Engineer: The target is UDP-N-acetylglucosamine 2-epimerase from a hydrothermal vent metagenome, possibly just one domain of it.

Target sequence: MLGPVRQEVLSGYSNKSKFDKLNTKLKYFEDTQIVDDDYVQAATFSNTCRSKGVQGSHIDFLICAVAFRLKSEIFTTDNDFSYYEKHIPIQLFKM

Starting antibody Fv: VH: EVKLEESGGGLVQPGGSMKLSCAASGFDVSRSFVDWVRQSPEKGLEWVAEIRRLSNEIAIHYAESVKGRFTVSRDDSKSSVYLQMNSLRAEDTGIYYCSGNLFEYWGQGTLVTVSA VL: QVVLTQSPGIMSASPGEKVTITCSASSSNGLMYWFQQKPGTSPKLWIYSIFYRASGVPARFRGSGSGTSYSLTISRMEAEDAATYYCQQLHDNVYTFGGGTKLEIK

Modelled complex:
């Protein structure tokens, strides 16, 4: 049984920082099996948030979908997730 | 082991009030979803309300059929969630369940009968 | 204002038979859940988010669907599968249940 799923997300300053930020997010999935249904779920979450004026990257919503499937909290410093949680059934880790 | 236990049901007249309790153990009501769901022979299962934690606030949502009449609250020190029901109607009659963690955990239910 | 329409309302199946229960939604892009309930007991989460079986649910149960059309399939009916099954959709922070399908063993 997989334990709680967590991701740390770091903000950046430039195009290099955007690349590093993406790499950090991609490492979230190195230890987590993504199933095909997670992509469908991510699209649903993205559509729900967009209908409420909240946009995010497809990788953000894939993180949300995997965490939802595993019933795990998301550990992140990316404030965008606080906007997602208002409209989709995710939970953010809080110390 | 997670346990949810509803209490506070009974017989009440139309227009009356009643407060249901959901006591939790093995489950932190302050960090997850808690939902009230009711059931009657006429309507089957019907979602009533949800309380959950957001990063900076608590979010509470109600079914349209109960909005303005029912209020959900939580007491973290008692590991409990409450459903205050006012202006009760016959159609509110049913078994009321509390459910936790997006419907993963369920209590046994408590019967509410609204009848003259 | 999502409306979920389950079909059929009641059905019977013999042991080993394939069973399909359907749920039509008035809205797409919602999450679809399935619940099992036996008389005198609380509902149990059975399938969450269209496809995922809850813990302890036998592999003979499969959820499927997209858009507004969803189904719960039992590849081969067993006596313990006799129960009422409810679909439920989450859309815009509001949950709606279907009317239920009572599945009886022959």

Analyst: All structures and binding outcomes here are computed, and none has been checked by experiment.

Engineer: Take H:Glu104 to Asp, with H: and L: marking the antibody's heavy and light chains, each numbered sequentially. This CDR-H3 glutamate rests against target Lys71. Does the edit raise, lower or preserve predicted binding?

Analyst: It raises it, and the variant becomes the running best. Aspartate keeps the contact and forms a salt bridge with Lys71, probably because the shorter side chain places its charge better. H:Ser32 also gains a hydrogen bond to target Gln91.

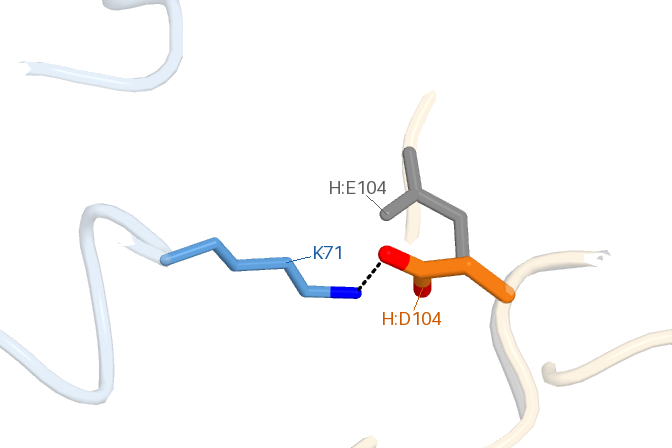
H:Glu104 to Asp beside target Lys71, with the old side chain gray, the new one orange and target residues blue. Here and below, any dashes link polar atoms that lie close in one sampled model; the text follows the consensus of the predictions, so the two can differ.

Engineer: In CDR-H2, H:Arg52 hydrogen-bonds to the backbone of target Glu85 and Ile90. Is H:Arg52 to Gln affinity-enhancing, affinity-reducing or neutral in the model?

Analyst: Strongly affinity-reducing, as modelled. The variant cannot be placed on the target with confidence, so its contacts are unknown. Glutamine presumably lacks the reach and the spread of donors that let arginine span those backbone carbonyls.

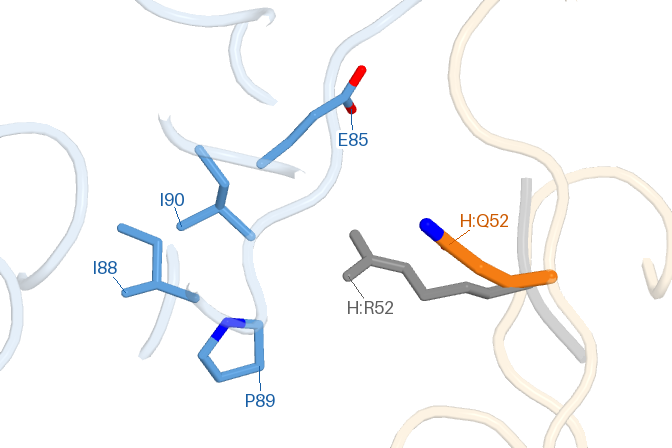
H:Arg52 to Gln, laid onto the earlier design's pose, with target Glu85, Ile88, Pro89 and Ile90.

Engineer: The framework residue L:Tyr48 lies against target Phe68, Arg69 and Lys71 and hydrogen-bonds to the Arg69 backbone. What happens to predicted affinity with L:Tyr48 to Ile?

Analyst: Predicted affinity falls. Isoleucine makes no lasting contact with the target, and neighbors rearrange, with H:Leu102 and L:Leu31 both leaving target Pro89. Hydrophobicity alone seems unable to replace the long ring and its hydroxyl.

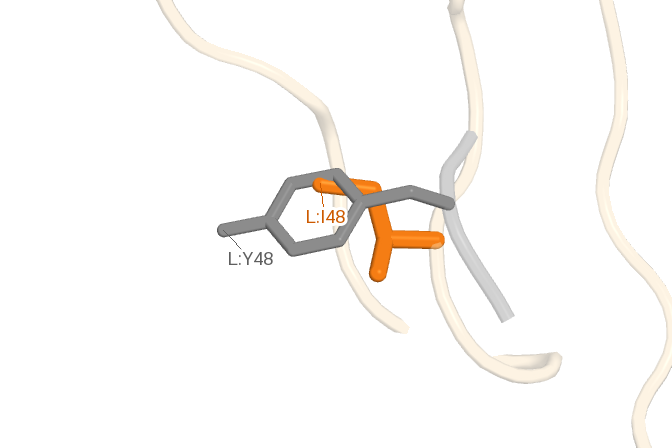
L:Tyr48 to Ile, with the old binder laid onto the new pose and no target residue near enough to draw.

Engineer: L:Ser49, in CDR-L2, hydrogen-bonds to target Gln41 and touches Phe68. In which direction does L:Ser49 to Val push computed binding?

Analyst: Downward, by the prediction. Valine touches both residues but bonds to Gln41 only through its backbone, and L:Tyr48 stops leaning on target Arg69. The site may suit a small polar side chain better than a branched, greasy one.

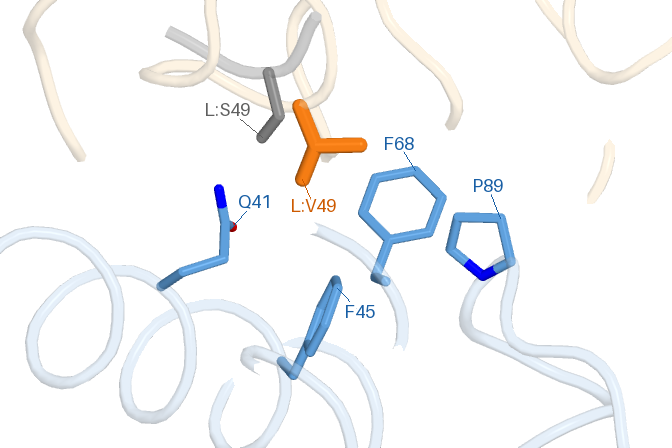
L:Ser49 to Val among target Gln41, Phe45, Phe68 and Pro89.

Engineer: H:Leu102, in CDR-H3, sits against target Phe68 and Pro89. Does H:Leu102 to Gln raise, lower or preserve modelled binding?

Analyst: It raises it, so Gln102 joins Asp104 in the running best's heavy chain. Glutamine still touches Phe68, hydrogen-bonds to the Pro89 backbone, and bonds to target Lys71 through its own backbone. The likely advantage is an amide that satisfies a backbone group leucine could only cover.

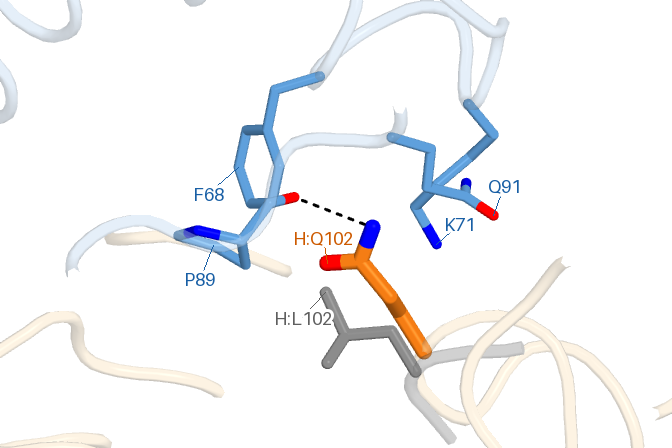
H:Leu102 to Gln with target Phe68, Lys71, Pro89 and Gln91.

Engineer: How would you classify the prediction for L:Tyr48 to Ser? The tyrosine still contacts target Phe68, Arg69 and Lys71, with its bond to the Arg69 backbone.

Analyst: Strongly affinity-reducing in the model. Serine has no stable hold on the target and the pose shifts. H:Gln102 loses its bond to target Pro89, and L:Leu31 comes away from Phe45 and Pro89. Together with isoleucine, this suggests that tyrosine's reach helps seat the whole antibody.

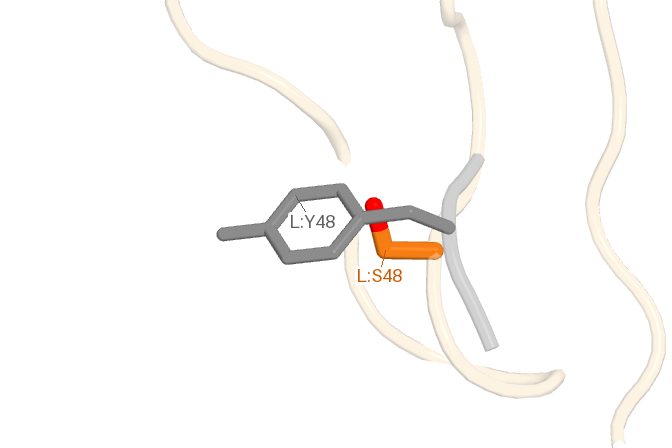
L:Tyr48 to Ser, with the old binder laid onto the new pose and no target residue within drawing range.

Engineer: H:Leu54, in CDR-H2, rests on target Glu85. What happens to computed affinity when H:Leu54 to Lys is introduced?

Analyst: Computed affinity falls sharply. Lysine touches Glu85 without forming a salt bridge, while H:Arg52 and H:Gln102 lose their bonds to the backbone of Glu85 and Pro89, respectively. Perhaps the added charge sits poorly near target Lys86 and the loop's own arginines.

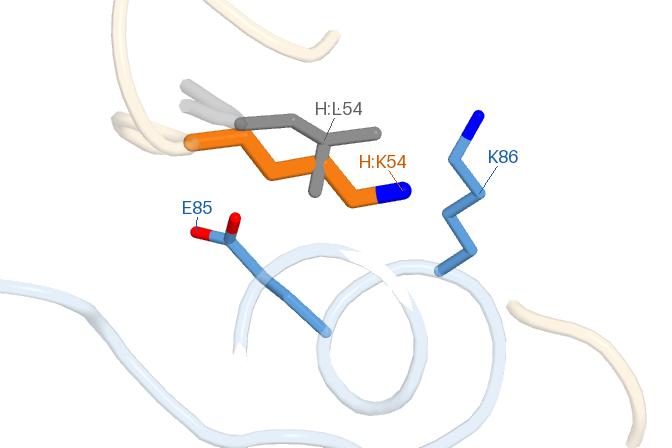
H:Leu54 to Lys beside target Glu85 and Lys86.

Engineer: In CDR-H1, H:Phe33 lies against target Pro89 and Gln91. Which way does H:Phe33 to Gln push predicted binding?

Analyst: Predicted binding goes down. Glutamine keeps neither contact, and H:Gln102 slips off target Phe68. New hydrogen bonds from H:Arg52 to the Ile88 backbone and from H:Asn101 to Gln91 don't compensate. Aromatic rings stack well against proline, which is probably what is missed.

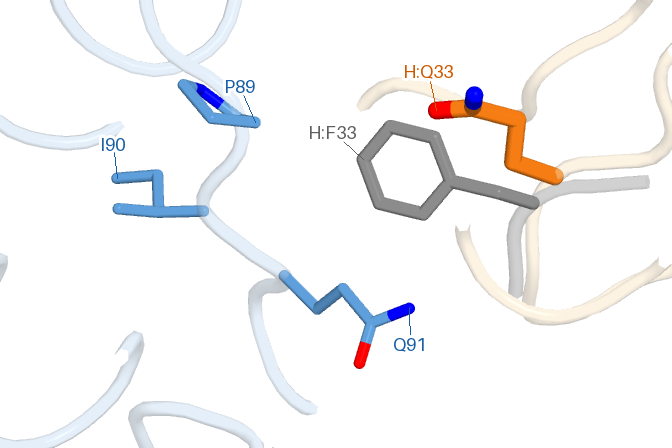
H:Phe33 to Gln near target Pro89, Ile90 and Gln91.

Engineer: H:Arg31, also in CDR-H1, forms a salt bridge with target Glu73 and a hydrogen bond to the Lys94 backbone. Does H:Arg31 to Ser raise, lower or preserve expected binding?

Analyst: It roughly preserves it, and the running best keeps arginine. Serine only brushes target Glu73 and Gln91. The lost bonds may be worth little if water competes for them, though the contacts don't settle that.

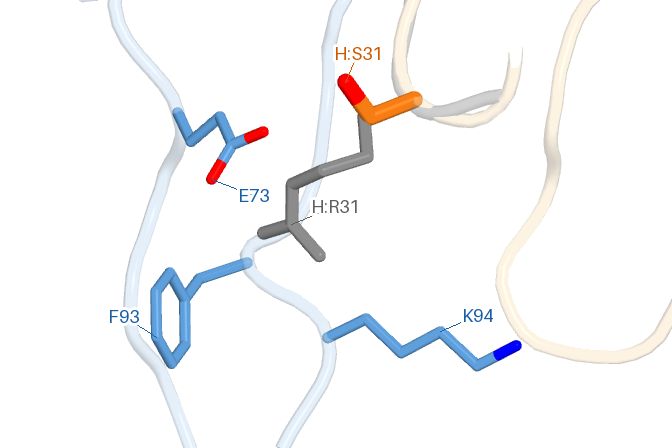
H:Arg31 to Ser with target Glu73, Phe93 and Lys94.

Engineer: L:Tyr52, in CDR-L2, touches target Asp37, Gln41, Phe68 and Arg69 and hydrogen-bonds to Asp38. Is L:Tyr52 to His predicted to be affinity-enhancing, affinity-reducing or neutral?

Analyst: Affinity-reducing, by a large predicted margin. Histidine retains only Asp37 and Arg69. It seems unable to match tyrosine in lying across these helices while reaching Asp38.

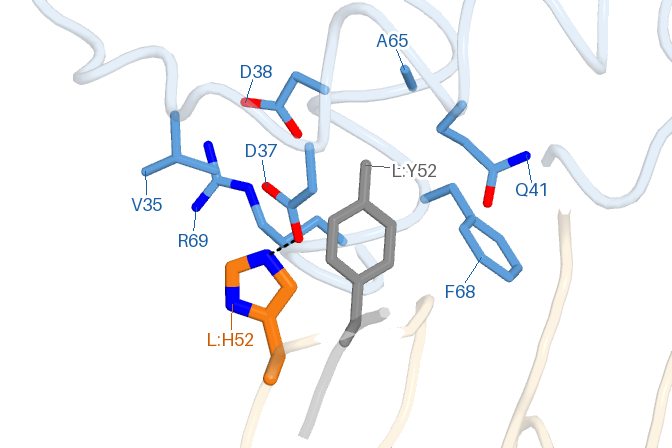
L:Tyr52 to His among target Val35, Asp37, Asp38, Gln41, Ala65, Phe68 and Arg69.

Engineer: Starting from that same tyrosine and its contacts, what happens to modelled affinity with L:Tyr52 to Ser?

Analyst: Modelled affinity falls, though less than with histidine. Serine merely grazes target Arg69, and H:Gln102 loses its bond to the Pro89 backbone. Both replacements give up the Asp38 bond and the Phe68 contact, a plausible shared cost. The contacts don't explain why histidine fares worse.

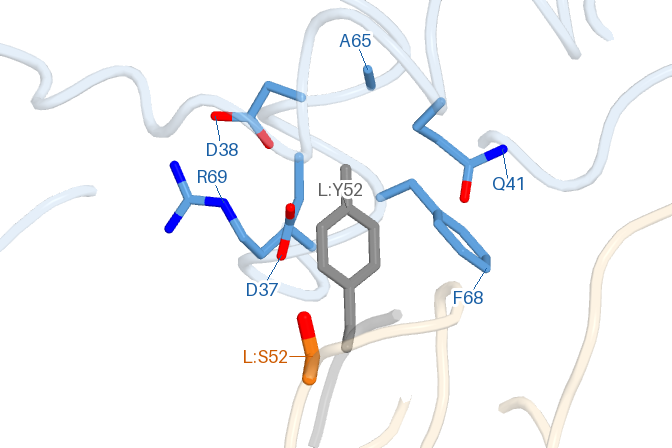
L:Tyr52 to Ser with target Asp37, Asp38, Gln41, Ala65, Phe68 and Arg69.

Engineer: H:Asn101, in CDR-H3, only skims target Lys71 and Gln91. In which direction does H:Asn101 to Glu push computed binding?

Analyst: Downward, as computed. Glutamate makes faint contact with Gln91 and no salt bridge with Lys71, and neighboring H:Gln102 leaves target Phe68. An unpaired charge may unsettle the loop, especially since H:Asp104 already serves that lysine.

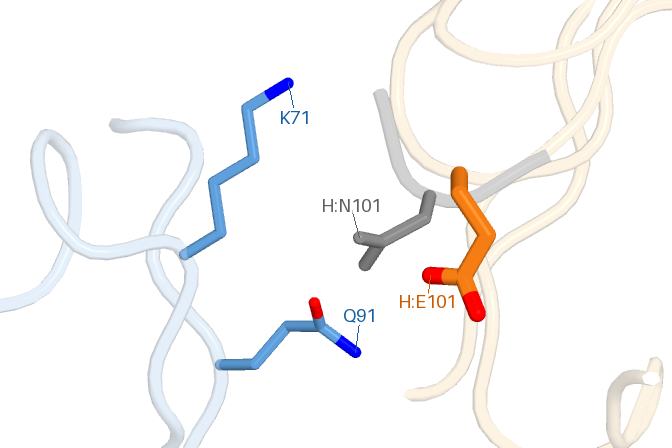
H:Asn101 to Glu near target Lys71 and Gln91.

Engineer: Does L:Ser49 to Gln raise, lower or preserve predicted binding? The serine still bonds to target Gln41 and touches Phe68.

Analyst: It lowers it. Glutamine keeps both interactions and also presses against Gln41, while L:Tyr52 loses its contact there and gains a bond to the target Asp37 backbone. Since valine and glutamine both fare worse, limited room is a likelier explanation than polarity alone.

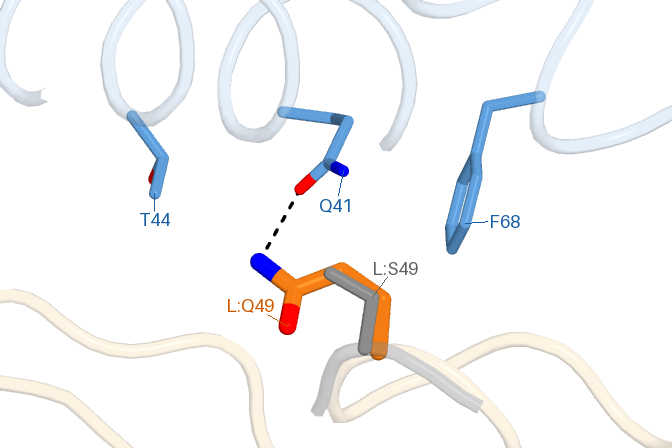
L:Ser49 to Gln beside target Gln41, Thr44 and Phe68.

Engineer: L:Ile50, in CDR-L2, has no consistent contact with the target. How does the model classify L:Ile50 to Pro?

Analyst: As affinity-enhancing, so proline enters the running best. It nestles against target Asp37, Val40 and Gln41. L:Ser49 adds a backbone bond to Gln41 and L:Tyr33 reaches Phe68, although L:Phe51 leaves Val40 and L:Tyr52 leaves Gln41. Proline's rigid ring may hold the loop in a shape that fits this helix.

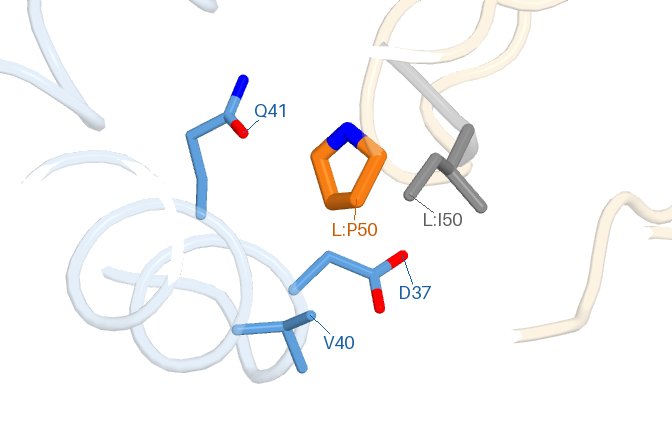
L:Ile50 to Pro against target Asp37, Val40 and Gln41.

Engineer: On this running best, H:Arg31 still pairs with target Glu73 and bonds to the Lys94 backbone. What happens to predicted affinity with H:Arg31 to Ser?

Analyst: Predicted affinity holds about steady, and arginine stays. Serine again only brushes target Glu73 and Gln91. The same result in both backgrounds suggests that this salt bridge adds little.

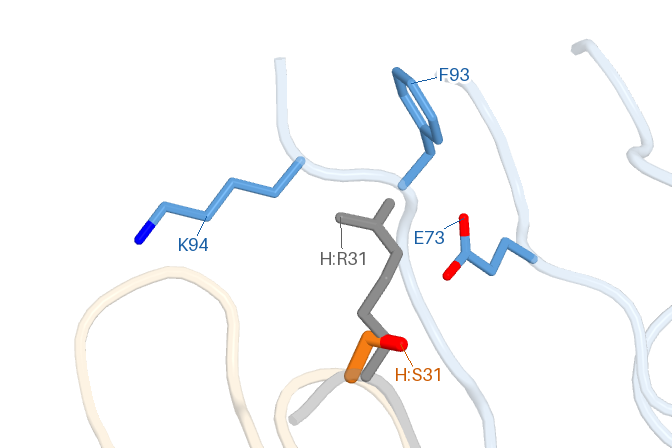
H:Arg31 to Ser alongside target Glu73, Phe93 and Lys94.

Engineer: Which design is best overall?

Analyst: The one carrying H:Glu104 to Asp, H:Leu102 to Gln and L:Ile50 to Pro. Its predicted binding is far better than the starting antibody's, and its interface is modelled with confidence.

Final sequence: VH: EVKLEESGGGLVQPGGSMKLSCAASGFDVSRSFVDWVRQSPEKGLEWVAEIRRLSNEIAIHYAESVKGRFTVSRDDSKSSVYLQMNSLRAEDTGIYYCSGNQFDYWGQGTLVTVSA VL: QVVLTQSPGIMSASPGEKVTITCSASSSNGLMYWFQQKPGTSPKLWIYSPFYRASGVPARFRGSGSGTSYSLTISRMEAEDAATYYCQQLHDNVYTFGGGTKLEIK

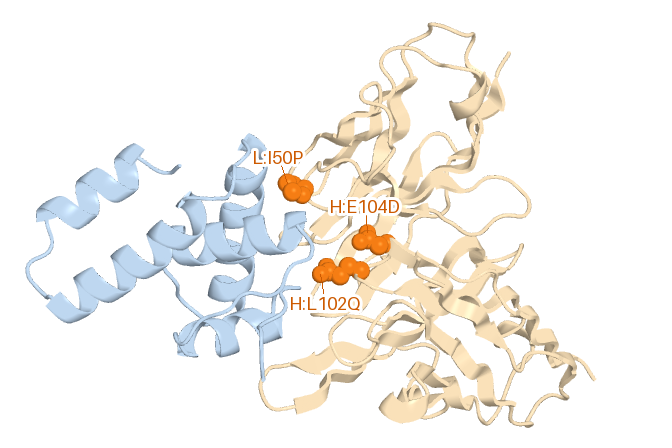
The whole final complex, with the target pale blue, the binder pale orange and side chains that differ from the start as orange spheres.

Engineer: What does this target want from a binder?

Analyst: On the target's helices, the predictions favor tyrosines at L:48 and L:52, which cover Phe68 and Arg69 and hydrogen-bond to the Arg69 backbone and Asp38, respectively. Between them, they favor a small serine at L:49 for Gln41 and a proline at L:50 against Asp37, Val40 and Gln41.

Along the target's stretch from Glu85 to Gln91, they favor arginine at H:52 and glutamine at H:102 to bond with the backbone, an aromatic ring at H:33 against Pro89, and leucine at H:54. Target Lys71 is better met by aspartate than glutamate at H:104, while H:31 tolerates serine.

The predictions argue against trading those aromatic rings for smaller side chains, enlarging L:49, shortening H:Arg52, or adding a charge simply because an opposite one lies nearby, as with lysine at H:54 or glutamate at H:101.